Minibinder variants against nitrogen regulatory protein P-II

The target is nitrogen regulatory protein P-II from Thiomicrospira.

Target sequence: MDNLCNQKLVQIITSNILDTRIKKIFKKLAINSYTNLSVNGEGDSGLQSGHFDADSNVMFMVMVSEAKFEPLIAELNRDIEKGYHHFVFSLNAEVHSPKKCRPGTK

Starting minibinder sequence: MSKKEKKRRLIRAQQRAFKAAAAVLIDDGLDPGDEEVQRKRAASREVLYGLARGALGPEFESMHVDPNDIVQLAHLAELVMERLLRMQ

A model of the two together, with the target as the first chain:
């Protein structure tokens, strides 16, 4: 049973060239709601490859239930194993916006 | 409209066209037996390699990118896009 008040926030940082691969994974998994940002950063391995003056990377932020979390991570790891440079991490999140998730309401 | 603004619009259009071409090359779900896919990939490869020669010069020649390796093509496209973004 998915608990809509507790989800995973998955963050994916990759090159702006590769954003279509991430969107295709989302489509395959029927993930229709996400946010992305143009970002830059510096890293030794190329995980945050970019220059100070240009945004060569994108970050996707997506909230998923447990039912979609493991398949999403599996697809992303499959890409990483192929050699695509995706940096993926997740956080547990308490979702407060639905009324049923607020303290003292039903 | 100023020549400087017109030049910037052309550069952004080139970058969008390049990103679209790269997306065709790195989409491993396309049917390799489909003639339209084959034509699009051939055209996209010409765009990628043309821009790589211009943007990277001798660095591109030393990379020896395998045109049949999608991951190597993706890495090349990442580098070319990074260089094009610097031209702004």
């Amino acid at each position: 049973m998915d608990n809509l008040c507790n989800q995973k926030l998955v963050q994916i940082i990759t090159s702006n060239i590769l954003d279509t691969r991430i969107k295709k994974i989302f489509k395959k998994l029927a993930i229709n709601s996400y946010t992305n940002l143009s970002v830059n950063g510096e890293g030794d391995s190329g995980l945050q490859s970019g220059h100070f003056d240009a945004d060569s990377n994108v970050m996707f932020m997506v909230m998923v239930s447990e039912a979609k979390f493991e398949p999403l991570i599996a697809e992303l790891n499959r890409d990483i194993e192929k050699g695509y440079h995706h940096f993926v991490f997740s956080l547990n999140a308490e979702v407060h916006s639905p009324k049923k998730c607020r303290p003292g309401t039903k | 409209m100023s020549k400087k603004e017109k030049k910037r619009r052309l550069i952004r259009a080139q970058q969008r066209a390049f990103k679209a071409a790269a997306a065709v090359l790195i989409d491993d779900g396309l049917d390799p037996g489909d003639e339209e896919v084959q034509r699009k990939r051939a055209a996209s490869r010409e765009v990628l390699y043309g821009l790589a020669r211009g943007a990277l010069g001798p660095e591109f020649e030393s990379m020896h990118v395998d045109p049949n390796d999608i991951v190597q093509l993706a890495h090349l496209a990442e580098l070319v896009m990074e260089r094009l973004l610097r031209m702004q």

All structures and binding effects here are computed, and confirming them would take experiments.

The first candidate carries Val71Trp. In the starting design, which serves as the parent, Val71 on helix 4 rests against target Lys82, Gly83 and Tyr84. Binding drops sharply, per the model, and the parent stays. The variant cannot be placed reliably on the target, plausibly because an indole is too bulky for the space valine fills.

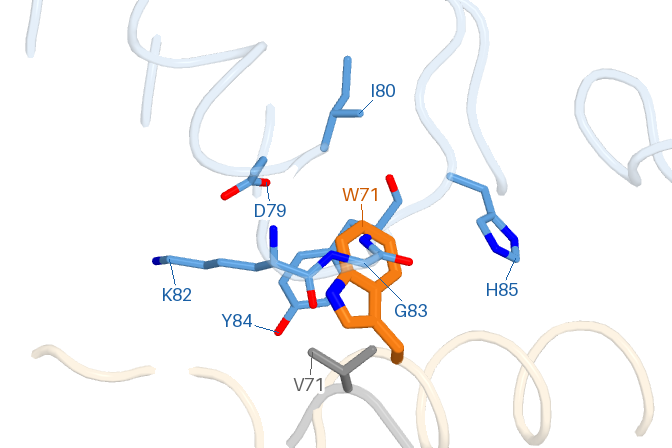
Val71Trp is laid onto the parent's pose near target Lys82, Gly83 and Tyr84, with the old side chain gray, the new one orange and target residues blue. The close-ups each come from a single predicted structure, whose polar contacts are dashed; the discussion ignores those that don't recur across predictions.

Val71Ala/Glu82Arg shortens the same valine and reverses the charge of binder Glu82, a helix 4 residue that grazes target Ser56. With the pair introduced, predicted affinity falls steeply, and neither substitution is kept. No dependable bound structure emerges. Lost packing at position 71 is a reasonable explanation, but the arginine may also contribute.

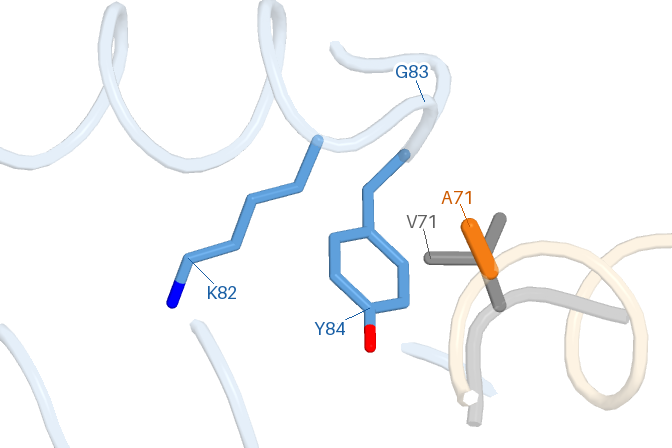
Val71Ala is shown with target Lys82, Gly83 and Tyr84.

Ile70Pro replaces a helix 4 residue that only brushes target Tyr84. Built into the parent, it tightens predicted binding and is carried forward. Proline touches that tyrosine just as lightly, while binder Glu78 gains a hydrogen bond to target Ser15. Proline restricts the backbone and is often tolerated near the start of a helix, so it may help by adjusting how helix 4 sits.

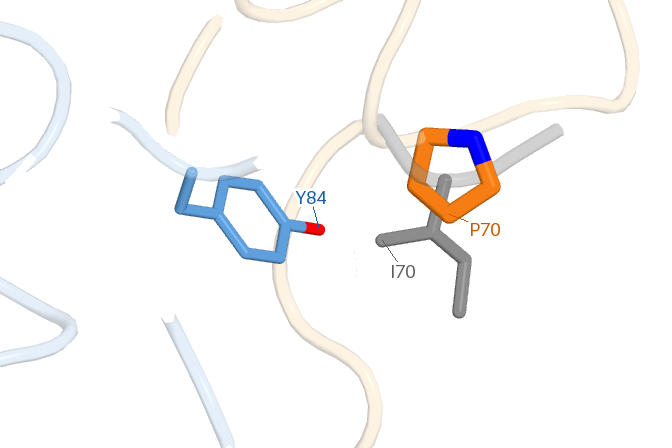
Ile70Pro is shown beside target Tyr84.

Leu85Val trims a side chain farther along helix 4 that lies against target Ser56. Modelled binding holds about steady, so the parent keeps leucine. The valine meets target Asp55 instead, and binder Phe18 and Arg86 gain contact with target Ile17 and His51, respectively. Binder Glu78 loses its hydrogen bond to target Ser15, which may offset those gains.

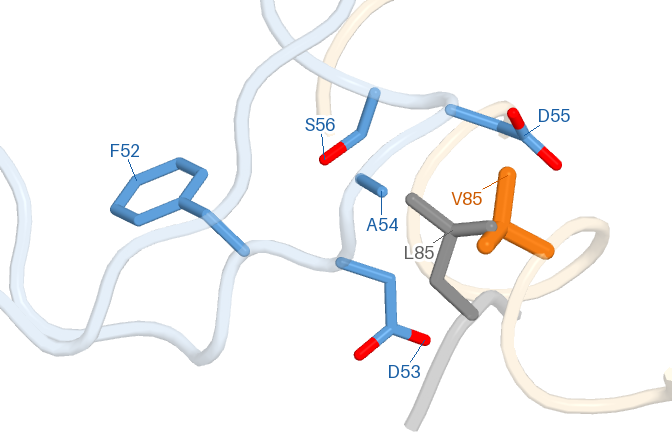
Leu85Val is shown along the target stretch from Phe52 to Ser56.

Gly29Asp adds a carboxylate to the binder loop after helix 1, where glycine scarcely reaches target Lys24. With aspartate in place, predicted affinity rises, and this candidate becomes the parent. Asp29 forms a salt bridge with that lysine, which probably outweighs the loss of packing between binder Ile26 and target Leu18.

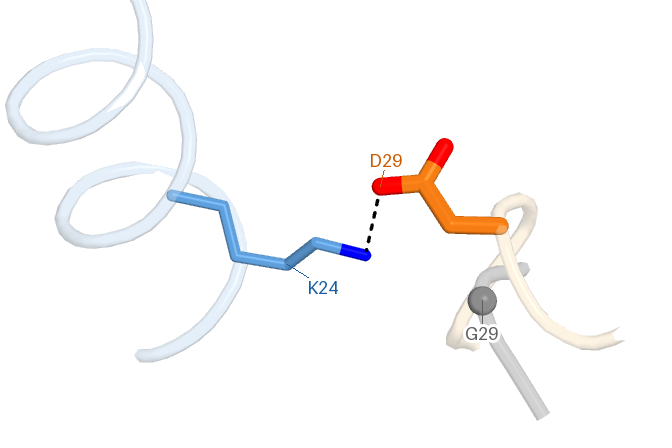
Gly29Asp is shown with target Lys24.

Asp29Glu lengthens the side chain now paired with target Lys24. The substitution roughly preserves predicted binding and is not adopted. Glutamate gives up the salt bridge for a faint contact, while binder Ile26 regains target Leu18 and binder Asp27 packs against target Lys24. Those shifts may compensate for the lost bridge.

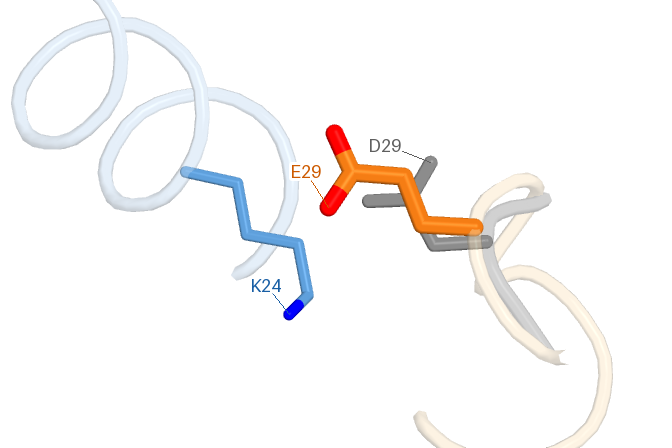
Asp29Glu is shown beside target Lys24.

Val71Trp/Glu78Leu alters two helix 4 residues: the valine lying against target Lys82, Gly83 and Tyr84, and the glutamate that hydrogen-bonds to target Ser15 and packs against it and Ile17. Binding drops heavily in the model, and the parent is unchanged. The complex has no trustworthy predicted arrangement. Val71Trp alone behaves similarly in the starting design, so this says little about leucine at position 78.

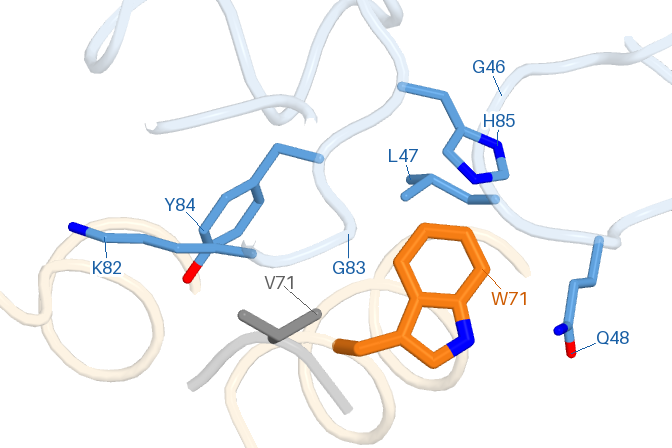
Val71Trp is shown with target Gly46 to Gln48 and Lys82 to His85.

Glu82Gln removes the charge from a helix 4 residue that has no consistent target contact in the current parent. With glutamine introduced, computed affinity is about the same, and glutamate stays. The amide only skims target Ser49, His51 and Ser56, suggesting that this position lies at the margin of the interface.

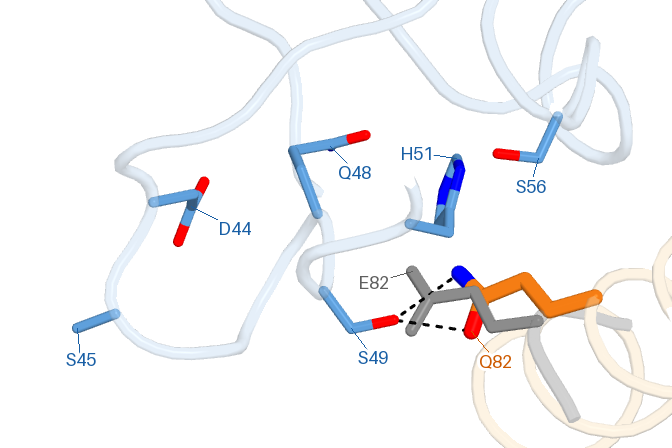
Glu82Gln is shown with target residues including Ser49, His51 and Ser56.

Lys19Arg changes a helix 1 residue that hydrogen-bonds to the backbone of target Asn16 and forms a salt bridge with target Asp19. Engineered into the parent, it leaves predicted binding much as it is, and lysine is retained. Arginine makes both interactions and adds packing against target Asn16. Either long, positive side chain appears to supply what this site needs.

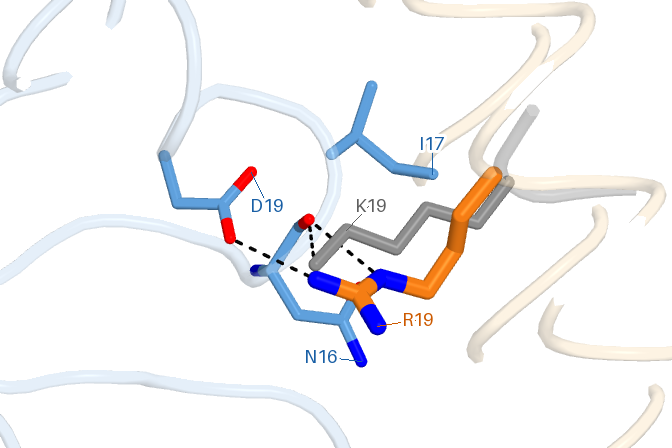
Lys19Arg is shown with target Asn16, Ile17 and Asp19.

Pro70Asp/Ala77Val replaces the proline that brushes target Tyr84 and enlarges a helix 4 alanine seated against target Ile17. Modelled binding drops sharply, and the pair is set aside. No reliable placement is available to explain why. A branched valine could crowd the isoleucine, or aspartate could undo the proline's benefit, but the two effects cannot be separated.

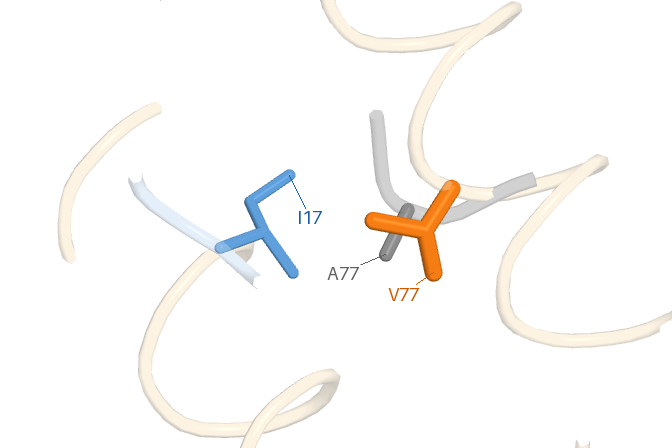
Ala77Val is shown beside target Ile17.

Glu78Gln neutralizes the helix 4 glutamate that hydrogen-bonds to target Ser15 and lies against both it and Ile17. With the amide introduced, predicted affinity falls, so the parent keeps glutamate. Glutamine retains the packing but loses the hydrogen bond. A carboxylate is the stronger acceptor for a serine hydroxyl, which likely explains the difference between such similarly shaped residues.

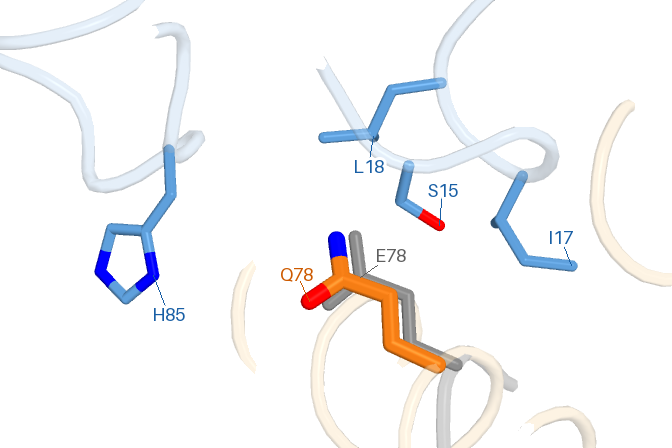
Glu78Gln is shown with target Ser15, Ile17, Leu18 and His85.

Asp28Ser changes a binder loop residue that forms salt bridges with target Arg21 and Lys82. The substitution loosens predicted binding and is not kept. Serine makes only a glancing contact with the arginine. A short, neutral hydroxyl seems a poor replacement for a negative charge between these basic side chains.

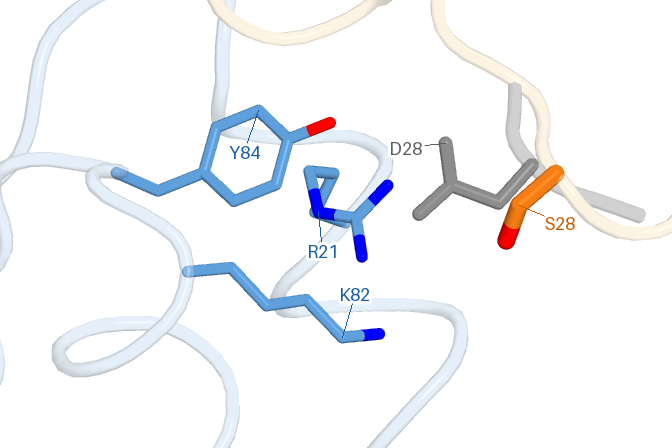
Asp28Ser is shown with target Arg21, Lys82 and Tyr84.

His75Ile/Gln88Tyr changes helix 4 and the binder's C-terminus. His75 hydrogen-bonds to the backbone of target Gly83 and leans on target His85, whereas Gln88 has no persistent partner. Binding drops, per the model, and the parent stands. Neither new residue engages the target consistently. Losing the histidine's contacts is a plausible cause, although neither substitution is tested alone.

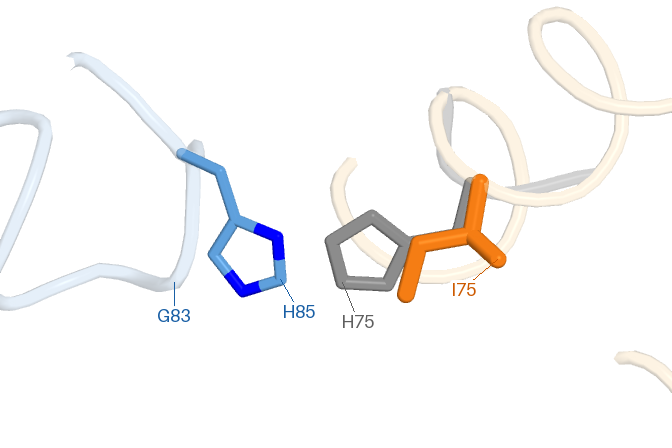
His75Ile is shown with target Gly83 and His85.

Phe18Leu/Leu85Val shrinks a helix 1 residue that grazes target Ile17 and the helix 4 leucine that now rests on target Asp55 and Ser56. With both introduced, predicted affinity rises greatly, and the candidate becomes the parent. Binder Leu18 still only grazes the isoleucine, while Val85 packs against target Asp53 and Asp55. Binder Ile26 regains target Leu18, and binder Gln88 gains a hydrogen bond to target Asp55. The smaller side chains may let the helices settle more favorably. Leu85Val alone makes little difference in an earlier parent and Phe18Leu is untested alone, so the credit goes to the pair.

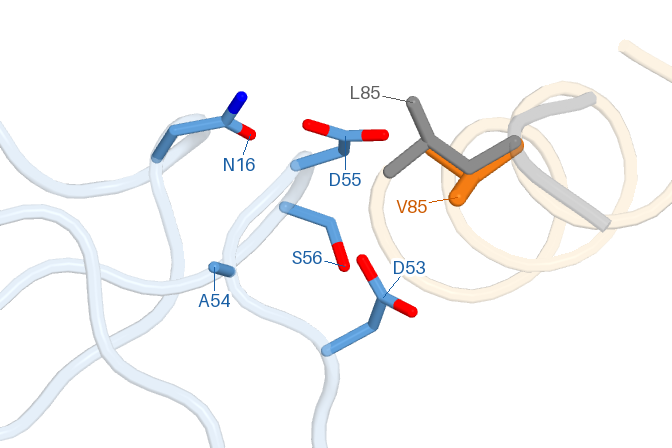
Leu85Val is shown with target Asn16 and Asp53 to Ser56.

Val71Tyr puts an aromatic ring where the helix 4 valine meets target Lys82, Gly83 and Tyr84. Modelled binding drops steeply, and valine stays. The new tyrosine keeps target Gly83 and Tyr84 but loses Lys82. Binder His75 parts from target Gly83 and His85, and binder Glu78 from target Leu18, although binder Leu18 gains packing on target Ile17. As with tryptophan, excess bulk is the likely problem, here apparently displacing part of helix 4.

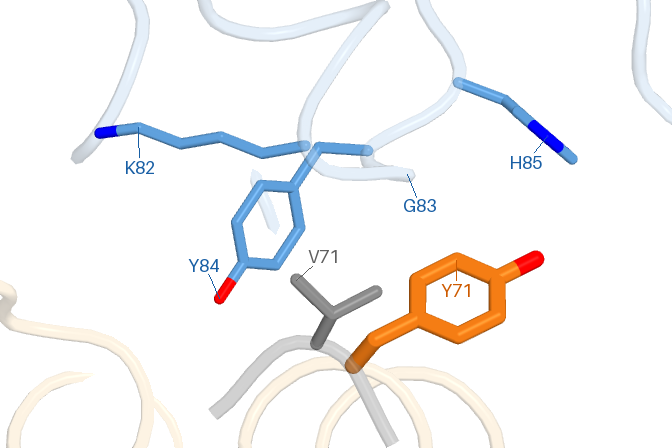
Val71Tyr is shown with target Lys82, Gly83, Tyr84 and His85.

His75Gln replaces the helix 4 histidine that bonds to the backbone of target Gly83 and touches target His85. With glutamine introduced, expected affinity holds about steady, and the parent is unchanged. Glutamine only skims the glycine, while binder Val71 loses target Lys82 and binder Val85 loses target Asp53. The contacts do not explain this tolerance, which cautions against blaming the His75Ile/Gln88Tyr result solely on lost histidine interactions.

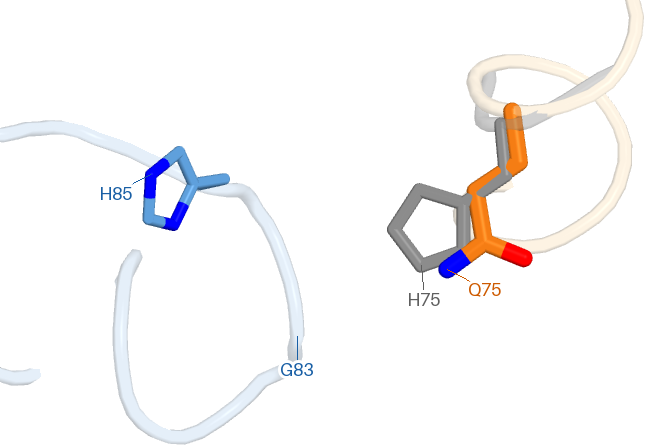
His75Gln is shown beside target Gly83 and His85.

Ile26Trp enlarges a helix 1 residue that nestles against target Leu18 and Arg21 and hydrogen-bonds to that arginine through its own backbone. Built into the parent, it loosens predicted binding and is not adopted. Tryptophan keeps those interactions, reaches target Ile17 and Tyr84, and hydrogen-bonds to the Ile17 backbone. Binder His75 and Glu78 also gain hydrogen bonds to target His85. However, binder Ala22 loses target Ile17, and Glu78 loses its bond to target Ser15 and its packing on target Leu18. The added contacts seem to be worth less than those they displace.

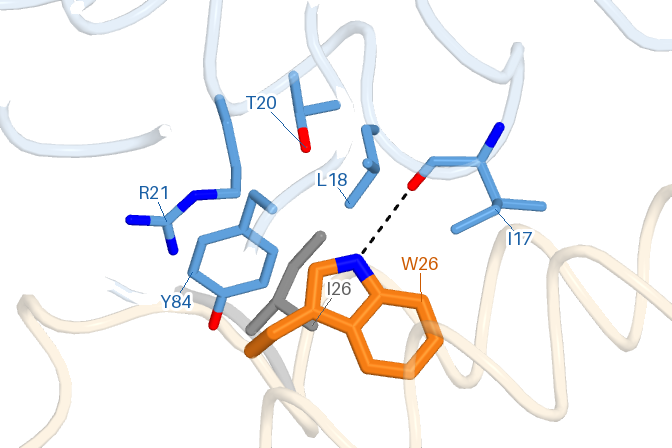
Ile26Trp is shown with target Ile17, Leu18, Thr20, Arg21 and Tyr84.

The best design overall carries Phe18Leu/Gly29Asp/Ile70Pro/Leu85Val. It is predicted to bind far better than the starting design, and its interface is modelled with confidence.

Final sequence: MSKKEKKRRLIRAQQRALKAAAAVLIDDDLDPGDEEVQRKRAASREVLYGLARGALGPEFESMHVDPNDPVQLAHLAELVMERLVRMQ

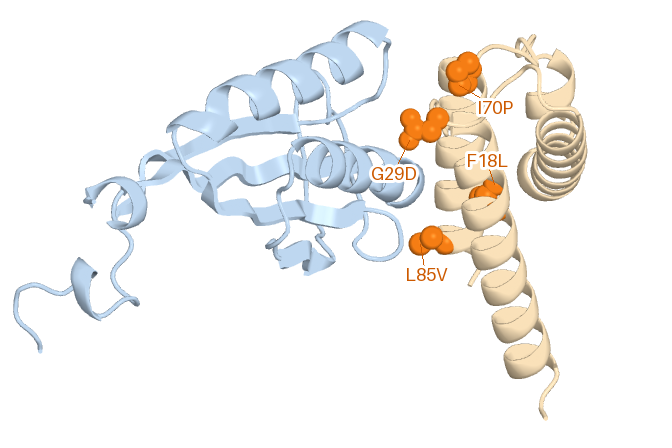
The whole final complex is shown with the target pale blue, the binder pale orange and the side chains that differ from the start as orange spheres.

The predictions favor a binder that combines compact nonpolar side chains with well-placed charges. Binder Ala22, Ala77 and Met81 gather around target Ile17, and binder Ile26 covers target Leu18 and Arg21. Binder Val71 fits against target Lys82, Gly83 and Tyr84, with binder Ala74 also on that tyrosine. Proline is favored at binder position 70, as is the combination of Leu18 and Val85, probably in part through effects on how the helices sit.

Among polar residues, the predictions favor an acidic binder loop, with Asp28 facing target Arg21 and Lys82, and binder Asp27 and Asp29 facing target Lys24. Glutamate serves about as well at position 29. Binder position 78 does better with a carboxylate for target Ser15, while position 19 accepts lysine or arginine opposite target Asp19. Glutamine is tolerated at binder positions 75 and 82.

The binder changes to avoid, on these predictions, are large aromatics at position 71, tryptophan at 26 and loss of charge at 28 or 78. Val71Ala/Glu82Arg, Pro70Asp/Ala77Val and His75Ile/Gln88Tyr are disfavored as pairs, with the share of each substitution unresolved.